# Mutations in a nanobody designed against a glycoside hydrolase family 81 protein

The target is a glycoside hydrolase family 81 protein from Mycenaceae: MYTNPPTFCPNMRFTIFASALFAAVGLVHAADDRLLFTIPAGDSMDKFTADFTDACTNWQPALDQGLTFVEALVEPGDFSGKNADTEAKIVCSFTDGTTIETFTNDVAASLGATPA

The starting nanobody, numbered sequentially like the target, was: QVQLQESGGGLVAAGGSLRLSCAASGNIFGIIVMGWYRQAPGKERELVASISRDGIPNYADSVKGRFTISRDNAKNTVYLAMASLKPEDTAVYYCAAIKPLELSPSGSILEVDQYWGQGTQVTVSS

The predicted pose of the binder on its target:
Amino acid sequence: MYTNPPTFCPNMRFTIFASALFAAVGLVHAADDRLLFTIPAGDSMDKFTADFTDACTNWQPALDQGLTFVEALVEPGDFSGKNADTEAKIVCSFTDGTTIETFTNDVAASLGATPA
Amino acid sequence: QVQLQESGGGLVAAGGSLRLSCAASGNIFGIIVMGWYRQAPGKERELVASISRDGIPNYADSVKGRFTISRDNAKNTVYLAMASLKPEDTAVYYCAAIKPLELSPSGSILEVDQYWGQGTQVTVSS
């Protein structure tokens, strides 16, 4: 929820909370593709980082579209820097050569991580 | 500006091997991914293999187990070792490189530029 200049956010095509949150507000901001997830119960952050990176880089739906892998990012903790053992900010992104397309939600769900 | 120069293409019998090279020059620091695409006559260009700066490779299903991508960061060169070649592998092979164009304040990549080589022909005879 913001006030200032409109920006293109690459993840506008990924309707995070599309049914609930975006209906309320409309808008935005400097883009930030990171999403906050709770890692699967019983996983260490090191294990989750390895699993997310592997799943993202081999994400077959993106590869089937002919997209090129760009980034798999896992940063432990929430946006306040807390909960570093159980939550992470994550990105999985690919490109067609111009536009970034993210698969963060799909990859996270495939591993059993849940939105925080 | 990034310049990419492919080499190593040619004519080879089915079952044979080739090794493609792609040397990057110009404004090359910051390249995060290099890779190979191919385009056969009458077909769309398709990803063959890519490799990240950290050495993480990806392959199209059609080449898994037969092709190996590798990167020599000191030479800014990527290689595609192609084995067990089939007539279906006949195409022009293009090297590509990706650089970040815009980062978020947190350092995630928001936009990229992609650069292409001129292509090298690979022909696999039956």

All structures and binding changes described here were computed by a predictive model, and none were measured.

1. For binding to the target, N58Q in the binder's CDR2 was predicted to be beneficial. The asparagine had hydrogen-bonded to the backbone of target T57. In a shifted pose, glutamine instead bonded to the backbone of target L67 and F69 and rested against L63, T68 and F69. Its extra methylene probably let the amide reach the edge of this strand. Binder V112 also gained a backbone hydrogen bond with target T98, while binder S106 let go of target R34. This variant became the parent sequence, the best so far and the base for further mutations.

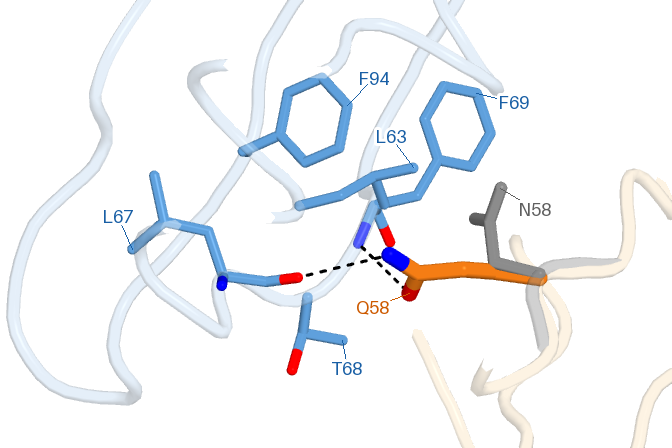
N58Q near target L63, L67, T68 and F69, with the old binder laid onto the new pose, the old side chain gray, the new one orange and target residues blue. Each close-up shows one of several predicted models, with close polar atoms joined by dashes; only those that persist from model to model count as bonds in the text.

2. The S52Y variant's predicted affinity for the target decreased sharply. The small CDR2 serine had sat against target F69, and with tyrosine there the model could not place the binder reliably. A bulky ring may not fit so close to the strand, though without a dependable structure this is only an inference. The parent sequence kept S52.

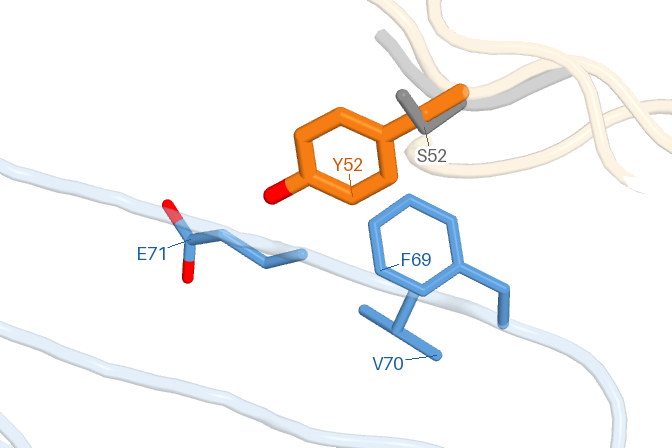
S52Y near target F69, V70 and E71, with the variant laid onto the earlier design's pose.

3. Relative to the parent sequence, S108R and E111K together, both in CDR3, made the nanobody a better predicted binder. S108 had only grazed target A31, D32 and D33. As the pose shifted, arginine extended along target D33, R34 and L73 and formed a salt bridge with E71. Binder position 111 stayed at the fringe near target T98. Arginine's new contacts make it the likelier contributor, but the charge reversal at 111 could also suit this acidic target. Both mutations were carried forward.

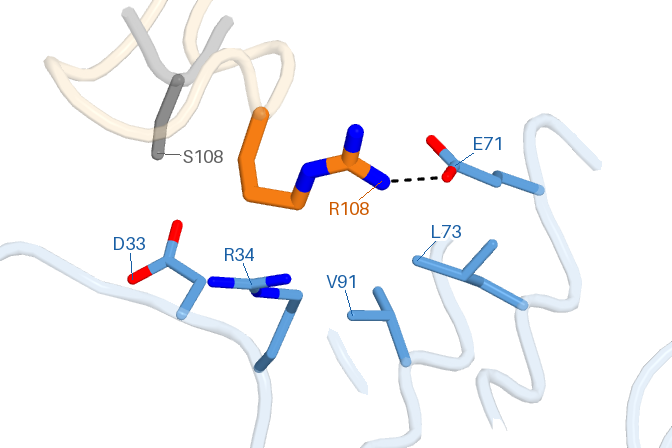
S108R near target D33, R34, E71 and L73, with the old binder laid onto the new pose.

4. The predicted affinity of the R108K variant, set against the parent sequence, came out about even. Lysine gave up the salt bridge to target E71, but hydrogen-bonded to the backbone of D33 and lay against D33, R34 and V91. Binder I109 also gained contacts with target V70 and E71. Another long, positive side chain could apparently serve through different contacts. R108 was retained.

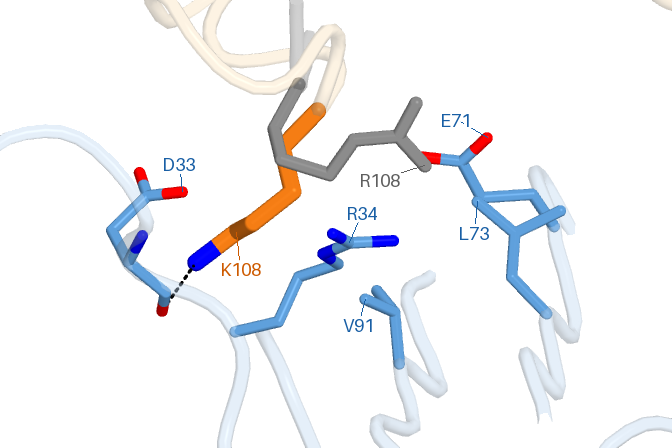
R108K with target D33, R34, E71 and V91.

5. In the Q58L variant, predicted recognition of the target was much poorer. Leucine still touched target L63 and F69, but it lost T68 and had no amide to bond with the backbone of L67 and F69. A hydrogen bond from binder D61 to target Q60 also disappeared. Hydrophobic contact alone seemed insufficient here, and Q58 stayed.

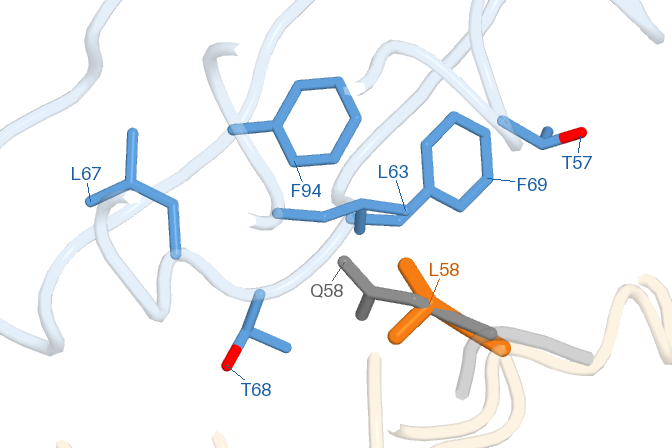
Q58L with target L63, L67, T68 and F69.

6. The sequence containing V33F in CDR1 and P57G in CDR2 was predicted to bind the target more loosely. Phenylalanine pressed against target T68 and F69, which valine had only brushed, while glycine lost proline's faint contact with target T57. The pose moved, and although binder R108 gained a salt bridge to target D33, binder Q58 lost its contact with T68 and its bond to the F69 backbone. Crowding by the ring or a more flexible CDR2 could be responsible. Neither mutation was kept.

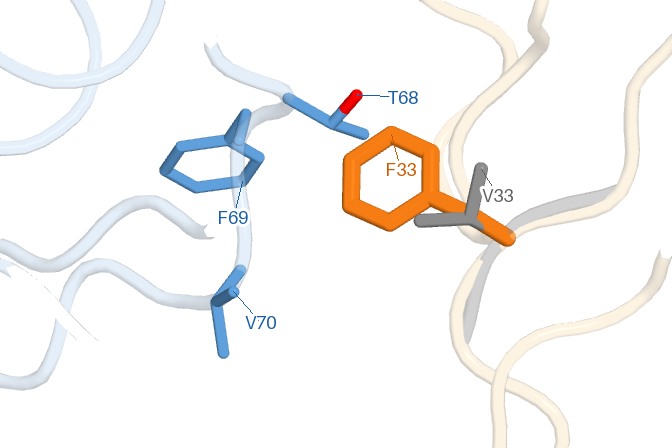
V33F near target T68, F69 and V70, with the old binder laid onto the new pose.

7. For binding to the target, S50N in CDR2 was predicted to be harmful. Serine had scarcely reached target T68, whereas asparagine hydrogen-bonded to it. However, binder Q58 lost its own contact with T68, so the new bond may have come at the expense of a more useful neighbor. The parent sequence kept S50.

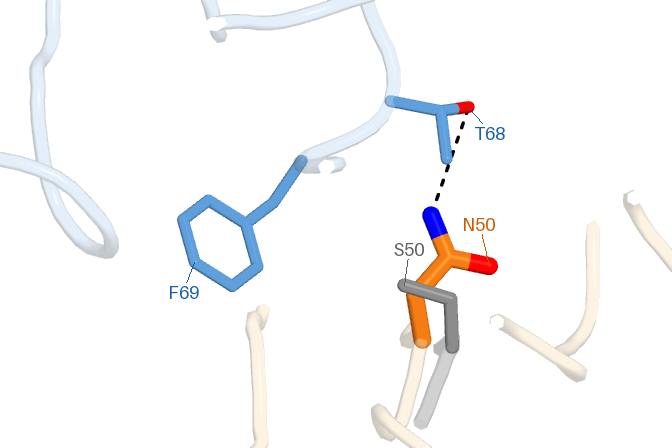
S50N with target T68 and F69.

8. The Q58N variant's predicted affinity decreased steeply. Restoring the original asparagine left only glancing contacts with target T57, N58 and L63, and no bonds to the backbone of L67 and F69. Binder I56 also slipped off target F69. Leucine had lacked the amide and asparagine lacked the length, which suggests that this site needs both. Q58 remained.

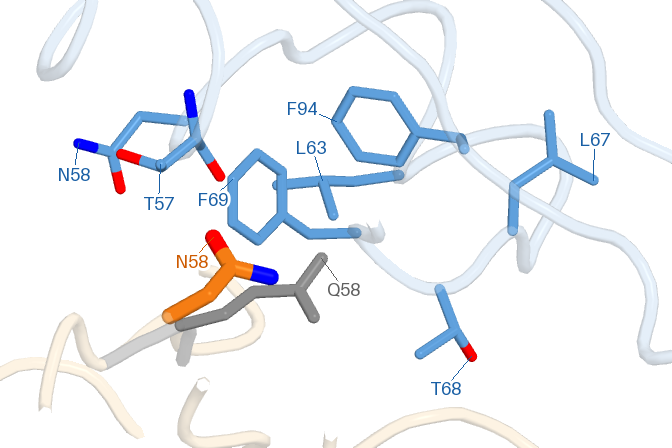
Binder Q58N with target T57, N58, L63, L67 and F69.

9. Relative to the parent sequence, S106I in CDR3 made the nanobody a far better predicted binder. Serine had hovered near target D32 and D33, while isoleucine settled against D32. Nearby, binder S104 gained contact with target A31 and a hydrogen bond to its backbone, and binder R108 added a salt bridge to D33. Isoleucine cannot pair with an aspartate's charge, so its branched side chain more likely helped by seating this part of the loop. This variant became the parent sequence.

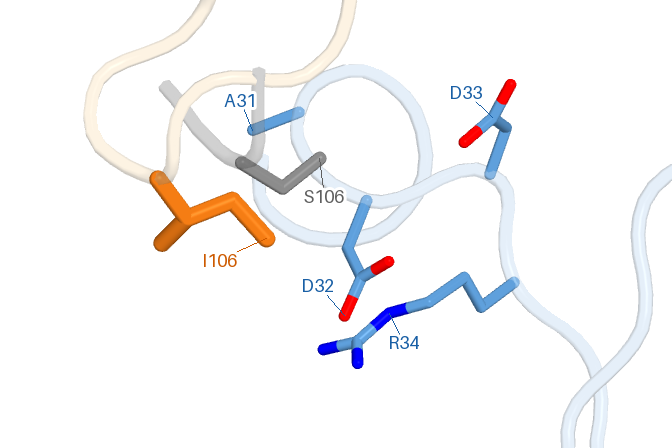
S106I with target A31, D32, D33 and R34.

10. The computed affinity of the L110I variant came out level with that of the parent sequence. This CDR3 leucine had made only marginal contact with target A30, T99 and I100. With isoleucine, the binder backbone hydrogen-bonded to that of target I100, but this brought no clear gain. The position appeared tolerant of a conservative swap, and L110 was kept.

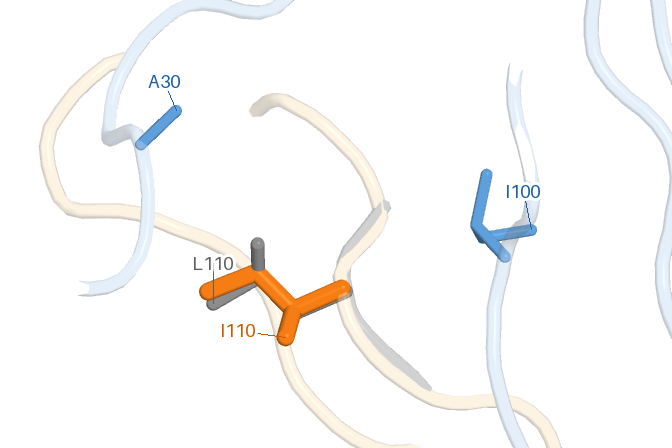
L110I with target A30 and I100.

11. In the variant combining I98Q and I109G, both in CDR3, predicted recognition of the target was far poorer. Binder I98 had leaned on target T68, and I109 on target I100. Glutamine merely skimmed target G97, and glycine exchanged side-chain contact for a backbone hydrogen bond with I100. In the shifted pose, binder Q58 lost its packing with target T68 and F69, and binder D54 approached the like-charged target E71. Removing the hydrophobic side chains plausibly unsettled the interface, but their separate roles could not be resolved. Both isoleucines stayed.

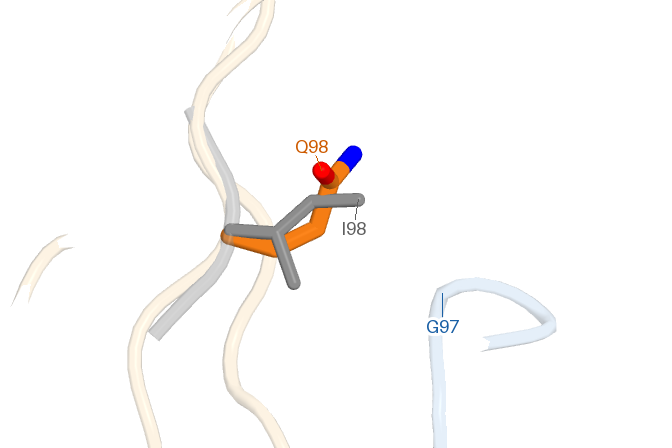
I98Q near target G97, with the old binder laid onto the new pose.

12. The sequence containing I56Y in CDR2 and D113Y in CDR3 was predicted to bind about as tightly as the parent sequence. Y56 preserved the contact with target F69 and traded T57 for T53 on the target helix. Binder position 113 hardly reached target G97 with either side chain. Both sites seemed to have room for a ring, though opposing effects could have canceled. Neither mutation was adopted.

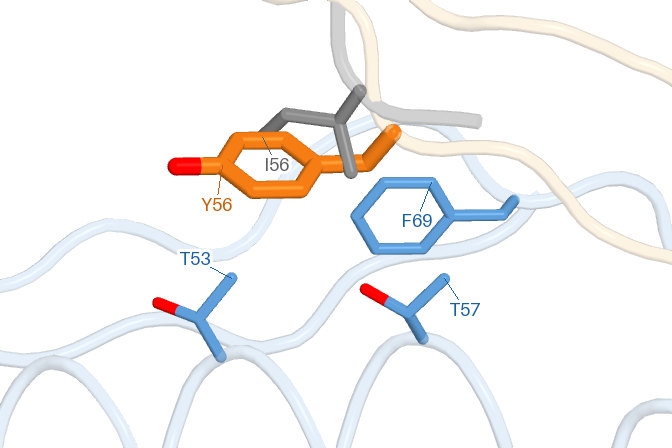
I56Y with target T53, T57 and F69.

13. For binding to the target, S104T in CDR3 was predicted to be inconsequential. Threonine, which also carries a hydroxyl, reproduced serine's contact with target A31 and the hydrogen bond to its backbone. Elsewhere, binder V33 gained target V70 and binder V112 lost target T95. The extra methyl apparently offered no net benefit, and S104 was retained.

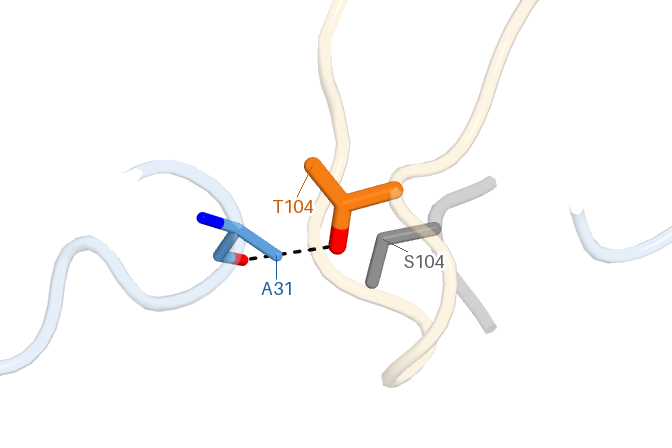
S104T with target A31.

14. The I106F variant's predicted affinity for the target decreased. Phenylalanine lay against target D32 just as isoleucine had, and binder R108 even gained packing against target D33, so the contacts did not explain the loss. Since serine had also fared worse, a compact, branched hydrophobe may fit this site best. I106 stayed.

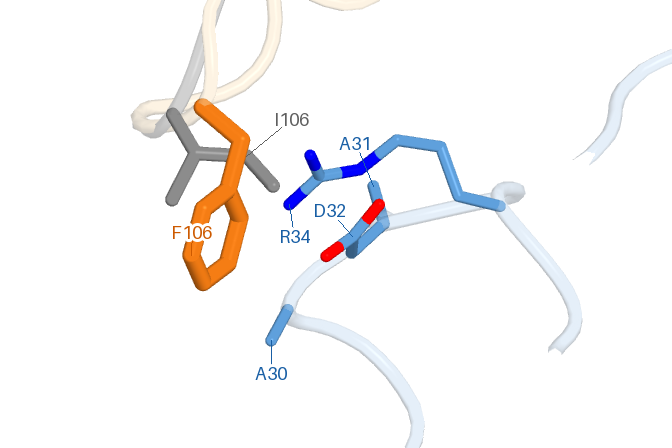
I106F with target A30, A31, D32 and R34.

15. Relative to the parent sequence, R108N made the nanobody a much poorer predicted binder. Arginine had formed salt bridges with target D33 and E71, whereas the short, neutral asparagine only rested against D32 and D33. Together with the tolerance of lysine, this pointed to a need for length and positive charge between the target's acidic loop and strand. R108 was kept.

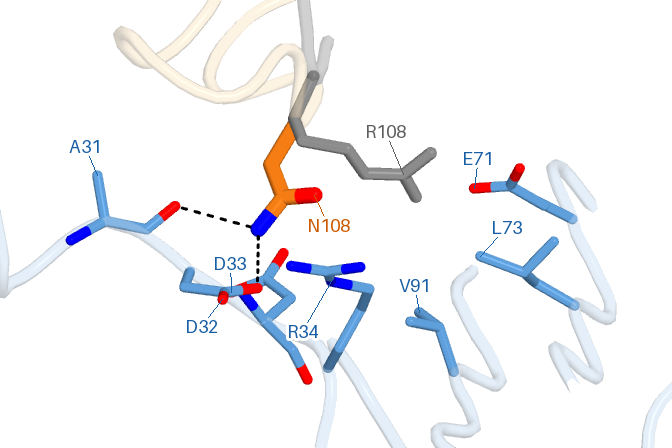
R108N with target D32, D33 and E71.

16. The predicted affinity of the V112Y variant came out far behind that of the parent sequence. This CDR3 valine had nestled against target T95, G97 and T98. Tyrosine kept the backbone bond with T98 and spread across target V70, T95, T98, T99 and I100, but it left G97, and binder I109 lost its hold on I100. The ring may have displaced its neighbor, so that broader contact meant a worse fit. V112 remained.

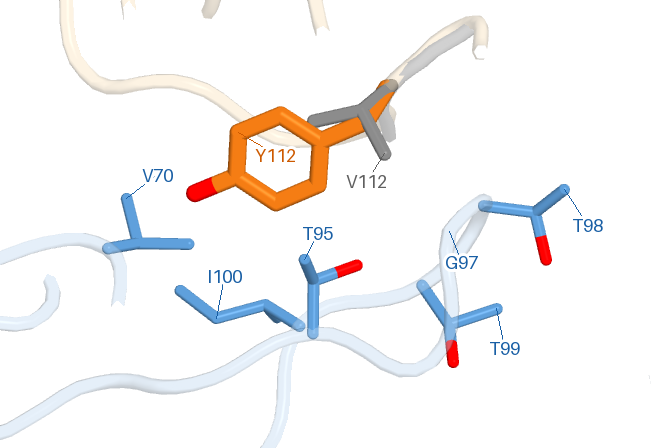
V112Y near target V70, T95, T98 and I100, with the old binder laid onto the new pose.

17. In the variant carrying I56L and I109P, predicted recognition of the target was essentially intact. Leucine kept target T57 and F69 and added T53, while proline preserved the contact with target I100. Binder V112 also reached I100, but binder S104 lost its bond to the A31 backbone. Both replacements were nonpolar, which may explain why the pair was tolerated. Neither was carried forward.

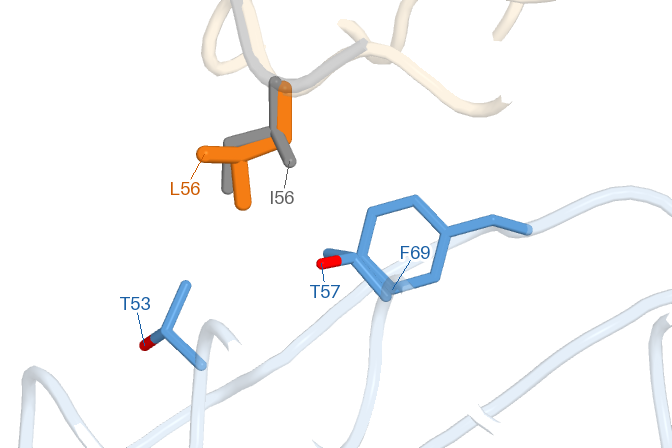
I56L with target T53, T57 and F69.

The best design overall was variant 9, carrying N58Q, S106I, S108R and E111K. It was predicted to bind far better than the starting nanobody, with a confidently modelled interface.

Its sequence was: QVQLQESGGGLVAAGGSLRLSCAASGNIFGIIVMGWYRQAPGKERELVASISRDGIPQYADSVKGRFTISRDNAKNTVYLAMASLKPEDTAVYYCAAIKPLELSPIGRILKVDQYWGQGTQVTVSS

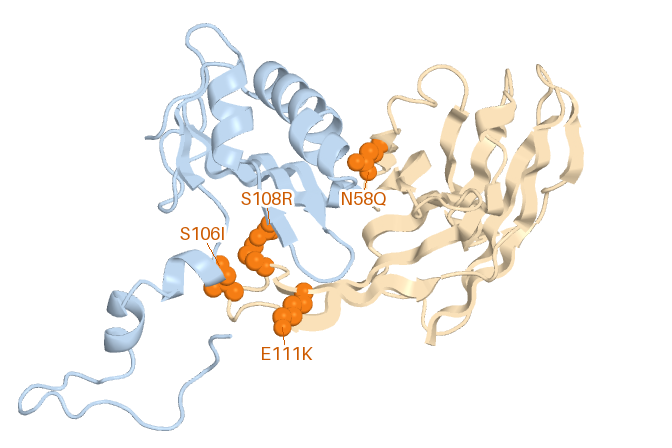
The final complex, with the target pale blue, the binder pale orange and side chains that differ from the start shown as orange spheres.

Against this target, the predictions favor glutamine at binder position 58, whose amide reaches the backbone of target L67 and F69. In CDR3, they favor isoleucine at 106 against target D32, a long positive side chain at 108 near target D33 and E71, and a small hydroxyl-bearing residue at 104 beside target A31. Compact valine suits binder position 112, against target T95, G97 and T98. Binder positions 56 and 109 appear to accept various side chains that preserve contact with target F69 and I100, respectively, although that evidence came from paired mutations.

The predictions argue against aromatic rings at binder positions 52, 106 and 112, asparagine at 50, 58 or 108, leucine at 58, and giving up the isoleucines at 98 and 109 together. Above all, they favor leaving Q58 well seated, since added contacts elsewhere did not pay off in any variant that weakened its hold on the target strand.